The target is a zinc ribbon domain-containing protein from the Bacteroidota/Chlorobiota group.

Target sequence: MEDFKLIALKCPSCDSGLVVEVNDNVVYCSSCGNGYEIIDDNLVPIEINFAKPIVQGQGELIYKPFWLMNTYVNIISRNSSGGWISNLFGSPNKTEGNVLFYVPAFWMTIDSVKNLGGTFTLRNPVASPQKYNVKMTGFNFTKVDAKKIAEFIFLSIEAEKSDTLKDIKYDMKVQSMQILGVPFYKQPNGKLRDAVLGIEII

Starting nanobody, numbered sequentially along its chain: EVQLVESGGGQVETGGSLRLSCQASGSISDIYSMAWFRQRPGKEREFVATIYRYDGATTYGSSVKGRFTISRDNAKSTVYLQMNSLKPEDTAVYYCYARTVSGYSWGQGTQVTVSS

Structure prediction before any mutation:
């Protein structure tokens, strides 16, 4: 019966009250702009920055969280007749390197994850993320979940168009993770449209 | 490490045209996008245009859309900004910008002055 519970916590930096839903694993202090992971009932600092809106749109501007994952990707082999060029790296002789994955940390359809996360990852569009004191809610999307979605995004990028990747061998080593608040327009039709690239999601 | 050198700035009359160039050197394979920003007198630096490496898509600031065109020449590692129908309010220092895997680079800027 008691399925929902707000947990009263205080920000370690500024002592302001935090609004935390029972299943949240990341919380953001809108008073001082600091973010925290909840690990074994402790608030552990995590870097949070925000993208500036670039594209104009209609509706209220709101911020939604992404995991921003600096990952070393190594494509070891793939089963393909003849040579191949990685869609992610875009060069005949480049099969490994650092990639900044943009992983949405809020609910959307799997096709929207592919489109929004894939396009942000391929374009890497956030030029100068900044500290802002904006309002952004906590979320329950873990670092483990983020890595799984990053692998999905990676495979989706490499399989783009008609390529079949049954035997791709790769390694992904996450080097750092932070949270990026991405601005969205909450449009009159109820759909979100990001204010960086202009991608609509449901 | 990416280095950016702008050229093509100068003085032009209202209604005229000018083409800016930005040549990239160094670790150019690490570039995800190149862009132009400008700083008008007494204003903060503002976005003008971007072109993305992956698909060549372009995005423009609202004040220049329809008048400015960003393009690239991959063989020369160069990005251009074609500026048409120039207005006095386009007077600014124009900066080239490159977004890379782990960071970004700015050019030194080139002055564009649009006279009445």
């Amino acid at each position: 019966m008691e399925d929902f519970k707000l947990i009263a916590l205080k920000c370690p930096s500024c002592d302001s009250g935090l609004v935390v839903e029972v299943n949240d694993n990341v919380v953001y202090c809108s008073s001082c702009g600091n973010g925290y992971e909840i690990i074994d009932d402790n608030l552990v600092p995590i870097e949070i920055n925000f993208a500036k809106p670039i594209v104009q749109g209609q509706g209220e501007l709101i911020y939604k969280p992404f995991w921003l994952m600096n990952t070393y990707v190594n494509i070891i082999s793939r089963n393909s007749s003849g040579g191949w060029i990685s869609n992610l790296f875009g060069s005949p002789n480049k099969t490994e390197g650092n990639v900044l994955f943009y992983v949405p940390a809020f609910w959307m359809t799997i096709d929207s994850v592919k489109n929004l996360g894939g396009t942000f990852t391929l374009r890497n569009p956030v030029a100068s993320p900044q500290k802002y004191n904006v309002k952004m809610t906590g979320f329950n999307f873990t670092k483990v979940d983020a890595k799984k979605i990053a692998e999905f995004i990676f495979l989706s990028i490499e399989a783009e168009k008609s390529d079949t990747l049954k035997d791709i061998k790769y390694d992904m080593k996450v080097q750092s993770m932070q949270i990026l608040g991405v601005p969205f327009y909450k449009q009159p039709n109820g759909k979100l449209r990001d204010a960086v690239l202009g991608i609509e999601i449901i | 490490e990416v280095q950016l050198v702008e050229s093509g700035g100068g003085q032009v009359e209202t209604g005229g045209s000018l083409r800016l160039s930005c040549q990239a050197s160094g670790s150019i394979s690490d570039i995800y996008s190149m862009a132009w920003f400008r700083q008008r007198p007494g204003k903060e630096r503002e976005f003008v245009a971007t072109i993305y490496r992956y698909d060549g898509a372009t995005t423009y600031g609202s004040s220049v859309k329809g008048r400015f065109t960003i393009s690239r020449d991959n063989a020369k590692s160069t990005v251009y900004l074609q500026m048409n129908s120039l207005k006095p309010e386009d007077t600014a220092v124009y900066y080239c910008y490159a977004r890379t895997v782990s960071g970004y680079s700015w050019g030194q800027g080139t002055q564009v002055t649009v006279s009445s």

Every structure and binding outcome here comes from computation, not experiment.

What happens when the nanobody takes three replacements together: tyrosine 32 to phenylalanine in CDR1, with tyrosine 52 to leucine and tyrosine 54 to leucine in CDR2?

Prediction: The modelled interface deteriorates, and the starting design remains the parent. Its Tyr32 rests against target Asn124, Tyr52 against target Arg123, Pro125 and Leu197, and Tyr54 against target Leu122. The mutant cannot be placed reliably, and no single replacement can be blamed.

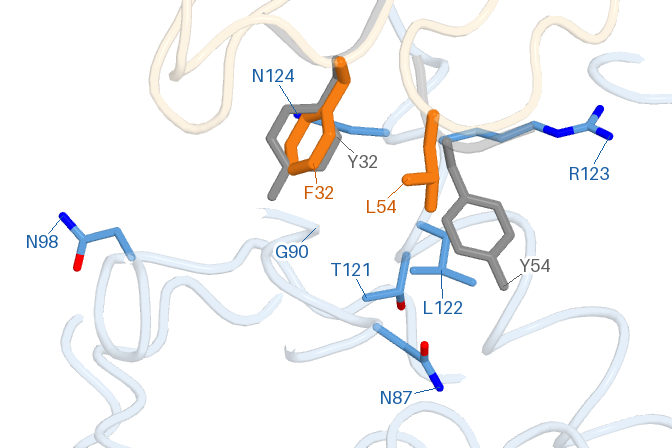
Tyrosine 32 to phenylalanine and tyrosine 54 to leucine on the parent's pose, with old side chains gray, new ones orange and target residues, including Leu122 and Asn124, blue. Throughout, dashed lines are the polar contacts of just the one model drawn; the text counts only contacts that most of the models share.

How does the binder fare with arginine 53 to threonine in CDR2 and arginine 99 to leucine in CDR3?

Prediction: It is a poorer predicted binder, so the parent stays. Binder Arg53 only grazes target Leu88, whereas Arg99 lies against target Asn124 and hydrogen-bonds to it. A leucine side chain cannot make that bond, which may contribute, but the mutant's pose is uncertain.

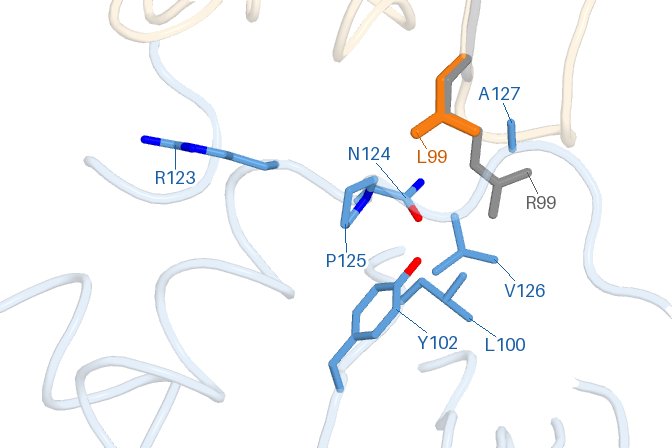
Arginine 99 to leucine, overlaid on the parent's pose near target Asn124 and Ala127.

What follows from tyrosine 54 to leucine paired with threonine 100 to serine in CDR3?

Prediction: Predicted affinity decreases, and neither is kept. In the parent, Tyr54 contacts target Leu122 and Thr100 just brushes target Asn124. Both side chains shrink, but without a dependable model of the complex the cause stays open.

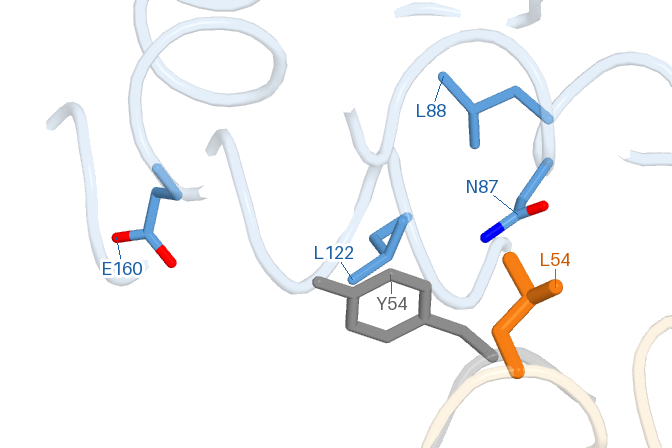
Tyrosine 54 to leucine beside target Asn87, Leu88 and Leu122.

What do arginine 99 to histidine and tyrosine 104 to glutamate, both in CDR3, do together?

Prediction: The modelled interface improves greatly, and this mutant becomes the parent. The binder shifts its pose. Where Arg99 bonded to target Asn124, His99 hydrogen-bonds to that residue's backbone and sits against both Asn124 and Ala127. Binder Tyr104 hardly reached target Ala127, while Glu104 presses against it and hydrogen-bonds to Ser128. Both polar side chains seem to suit this target loop, though their shares cannot be separated.

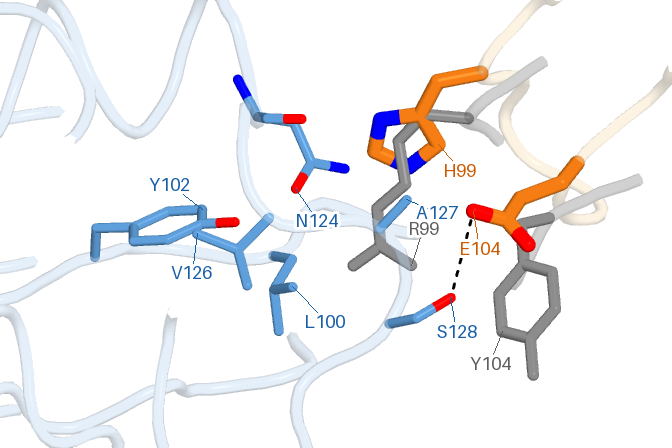
Arginine 99 to histidine and tyrosine 104 to glutamate, with target Asn124, Ala127 and Ser128.

What is the effect of histidine 99 to serine alone?

Prediction: It is expected to reduce affinity sharply, so His99 stays. No trustworthy pose emerges. Serine is probably too short to reach the backbone of target Asn124 while also covering Ala127, as the histidine ring does.

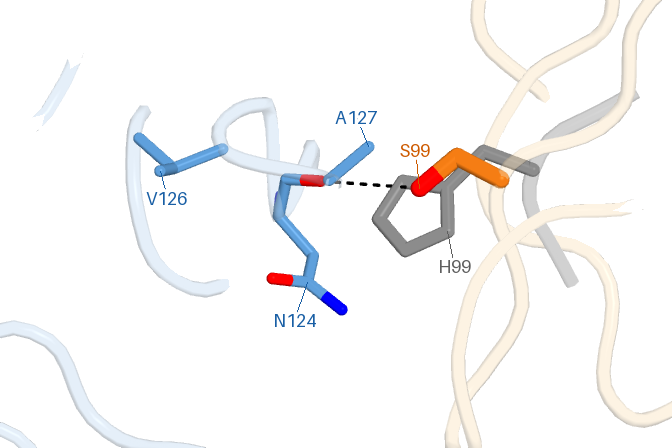
Histidine 99 to serine beside target Asn124, Val126 and Ala127.

How does tyrosine 54 to isoleucine compare with the parent?

Prediction: Predicted affinity increases, and Ile54 is carried forward. It keeps tyrosine's contact with target Leu122 and adds one with Asn87, both in helices. A compact, branched side chain may fit better between them. The similar leucine appeared only alongside other replacements in an earlier parent, so it offers no clean comparison.

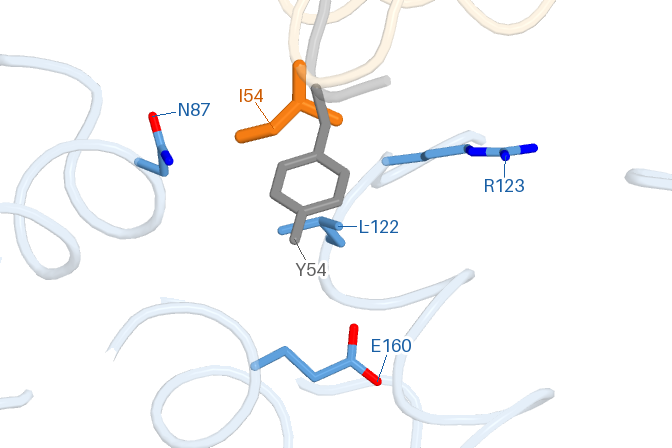
Tyrosine 54 to isoleucine among target Asn87, Leu122 and Arg123.

What comes of tyrosine 52 to phenylalanine together with tyrosine 97 to lysine in CDR3?

Prediction: The mutant is a far poorer predicted binder and is set aside. Binder Phe52 retains the contacts with target Arg123, Pro125 and Leu197, and Lys97, like Tyr97 in this parent, only skims target Ala127. These contacts do not explain the loss.

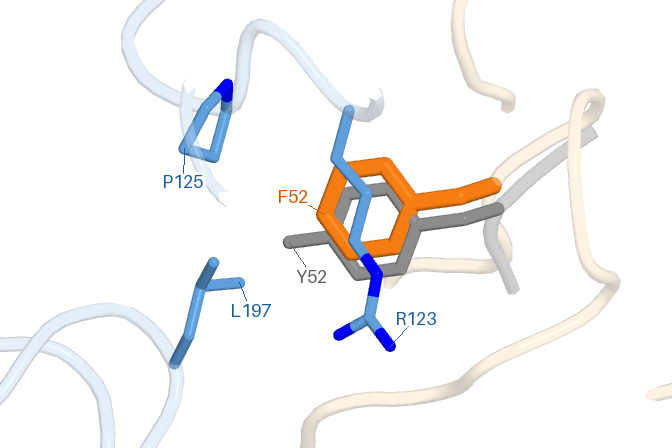
Tyrosine 52 to phenylalanine with target Arg123, Pro125 and Leu197.

What about tyrosine 52 to arginine?

Prediction: Predicted affinity decreases steeply, and the parent keeps Tyr52. The mutant has no reliable pose. A flexible, positive side chain is plausibly a poor substitute for a ring lying on nonpolar target Pro125 and Leu197, and target Arg123 may repel it.

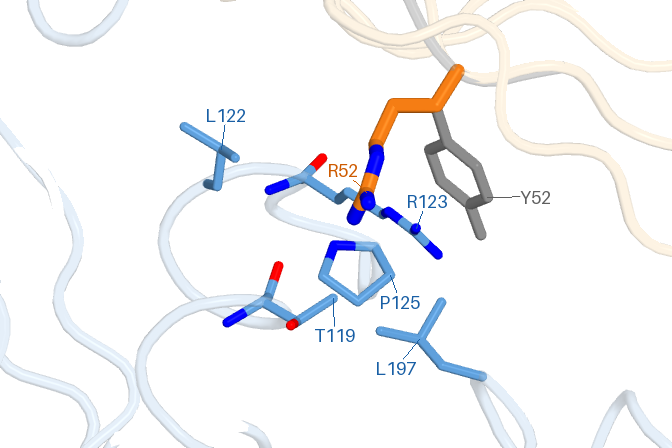
Tyrosine 52 to arginine, laid onto the parent's pose near target Arg123, Pro125 and Leu197.

How does the binder respond to aspartate 55 to glutamine in CDR2 plus glutamate 104 to glutamine?

Prediction: The modelled interface deteriorates severely, so both acids remain. In the parent, Asp55 forms a salt bridge with target Arg123, and Glu104 hydrogen-bonds to target Ser128. Neutral glutamine can hydrogen-bond but cannot form the salt bridge. That may matter, although the mutant's placement is unresolved and either replacement could be responsible.

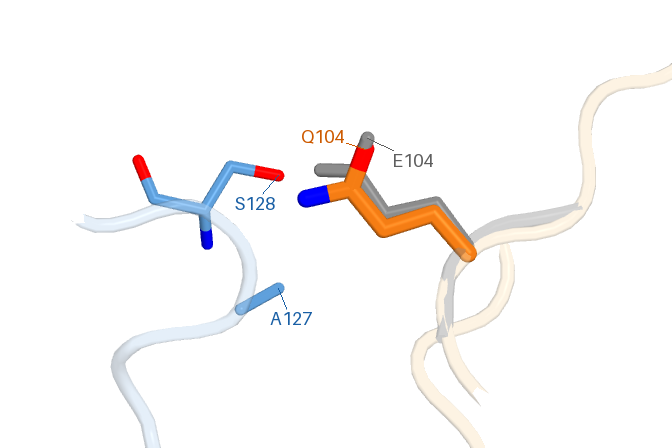
Glutamate 104 to glutamine on the parent's pose, beside target Ala127 and Ser128.

What results from combining tyrosine 52 to phenylalanine, alanine 57 to glycine in CDR2, and histidine 99 to tyrosine?

Prediction: This is a better predicted binder, and all three pass into the parent. Binder Phe52 keeps the same partners, and position 57 still only grazes target Arg123. Binder Tyr99 spans target Asn124, Val126 and Ala127, bonding to the backbone of Val126 instead of Asn124. Elsewhere, binder Asp55 gains packing against target Arg123, and binder Thr59 trades target Val55 for Leu197. The gain belongs to the set, but it shows that position 52 can do without its hydroxyl.

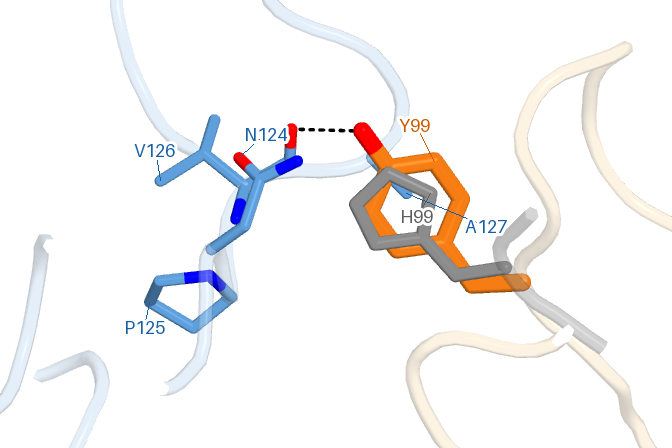
Histidine 99 to tyrosine along target residues Asn124 to Ala127.

What does the reversal, tyrosine 99 to histidine, do by itself?

Prediction: Predicted affinity is essentially unchanged, and the parent keeps Tyr99. Histidine touches the same three target residues and returns the hydrogen bond to the Asn124 backbone, while binder Ile54 picks up target Arg123. Either ring appears to serve, so Tyr99 alone is unlikely to explain the preceding gain.

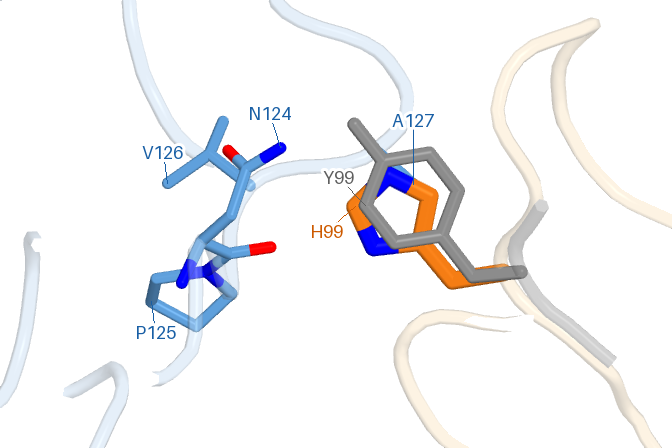
Tyrosine 99 to histidine with target Asn124, Val126 and Ala127.

Where does phenylalanine 52 to tyrosine with glutamate 104 to serine lead?

Prediction: The pair is expected to reduce affinity and is dropped. Either ring at binder position 52 meets target Arg123, Pro125 and Leu197. Binder Ser104, however, loses glutamate's hold on target Ala127 and Ser128. Its shorter reach is the likelier cause, though it is not tested alone.

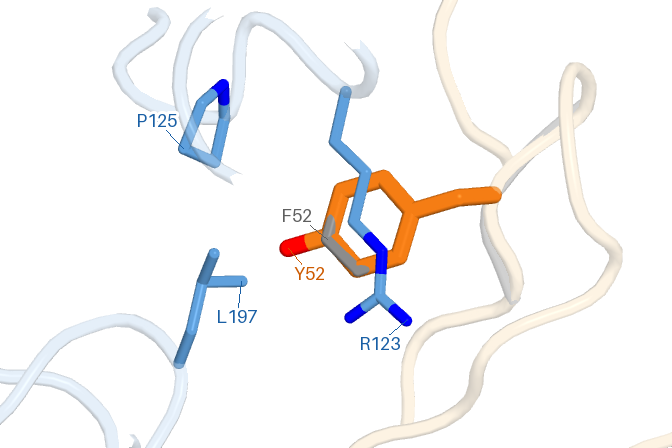
Phenylalanine 52 to tyrosine beside target Arg123, Pro125 and Leu197.

What happens with serine 29 to phenylalanine in CDR1?

Prediction: The modelled interface deteriorates greatly, and the parent stands. Neither side chain makes a lasting target contact, yet the pose shifts. Binder Ser33 and Arg53 gain hydrogen bonds to the backbones of target Arg123 and Leu122, respectively, and binder Tyr97 meets target Val126. Meanwhile, binder Tyr32, Ile54 and Thr59 lose their respective contacts with target Asn124, Leu88 and Leu197. The lost packing apparently outweighs the gains.

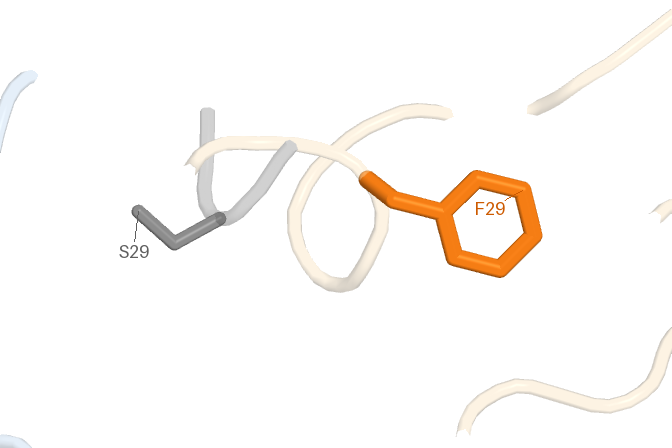
Serine 29 to phenylalanine, with the parent laid onto the mutant's pose and no target residue near enough to draw.

How do aspartate 55 to asparagine and glycine 57 to tryptophan fare together?

Prediction: Predicted affinity decreases sharply, and both are discarded. Binder Asp55 lies against target Trp84, Leu122 and Arg123, pairing with the arginine's charge. Asparagine removes that pairing, and tryptophan may crowd a spot where glycine just reaches Arg123. With no credible pose, both explanations remain tentative.

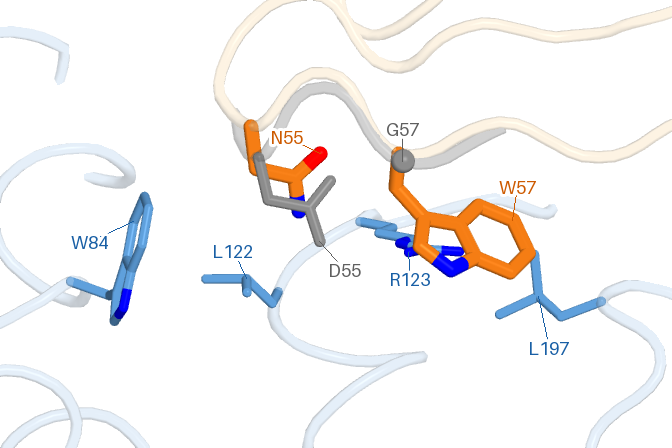
Aspartate 55 to asparagine and glycine 57 to tryptophan on the parent's pose, near target Trp84, Leu122 and Arg123.

What happens when serine 29 to phenylalanine accompanies tyrosine 99 to histidine?

Prediction: The modelled interface improves, and both are kept. Unlike serine, binder Phe29 now lies on target Gly90, Ser91 and Pro92, a loop whose backbone and proline could suit a flat ring. Binder His99 bonds to the backbone of target Asn124 and contacts Asn124 and Ala127, giving up Val126. Since His99 alone changes little and Phe29 alone is strongly unfavorable, the two appear coupled, perhaps because histidine permits a pose that brings Phe29 to the loop.

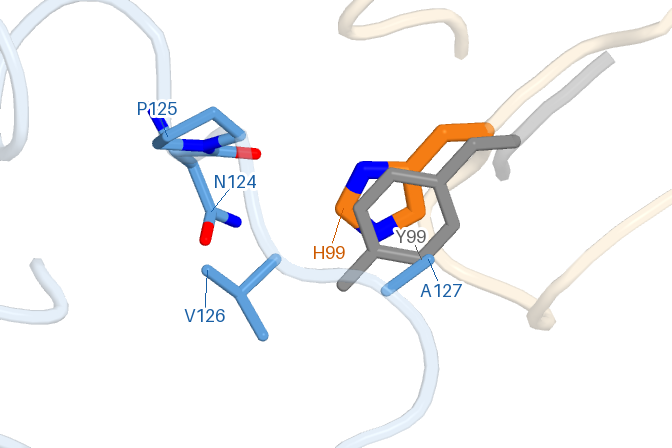
Tyrosine 99 to histidine beside target Asn124, Pro125, Val126 and Ala127.

This mutant is the best design overall, a far better predicted binder than the start, with a confidently modelled interface: EVQLVESGGGQVETGGSLRLSCQASGSIFDIYSMAWFRQRPGKEREFVATIFRIDGGTTYGSSVKGRFTISRDNAKSTVYLQMNSLKPEDTAVYYCYAHTVSGESWGQGTQVTVSS

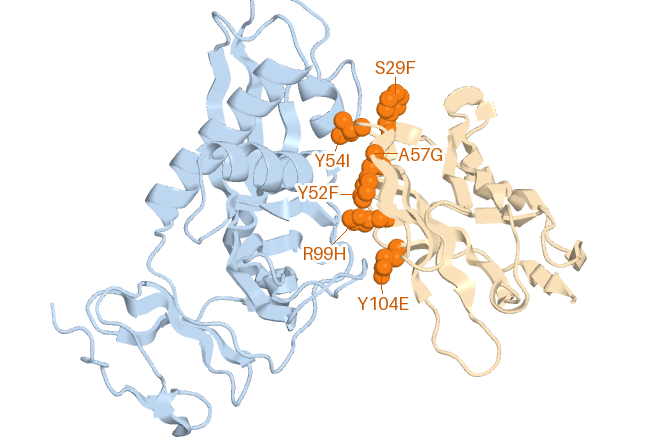
The final complex, with the target pale blue, the binder pale orange and side chains that differ from the start as orange spheres.

The predictions favor a binder that follows the target from Leu122 to Ser128. In CDR2, that means an aromatic ring at 52 against target Arg123, Pro125 and Leu197, isoleucine at 54 among target Asn87, Leu88 and Leu122, and aspartate at 55 opposite target Arg123. In CDR3, they favor a ring at 99 that hydrogen-bonds to the target backbone, and glutamate at 104 reaching target Ser128. Phenylalanine at 29 extends the interface when 99 is histidine. Binder Tyr32, Phe47, Thr59 and Ser62 add contacts with target Asn124, Ile54, Leu197 and Gln56, respectively.

In the binder, the predictions disfavor arginine at 52, serine at 99, and Phe29 combined with Tyr99. Removing the acids at 55 and 104, or introducing lysine at 97 or tryptophan at 57, also looks risky, although that evidence comes only from combined replacements.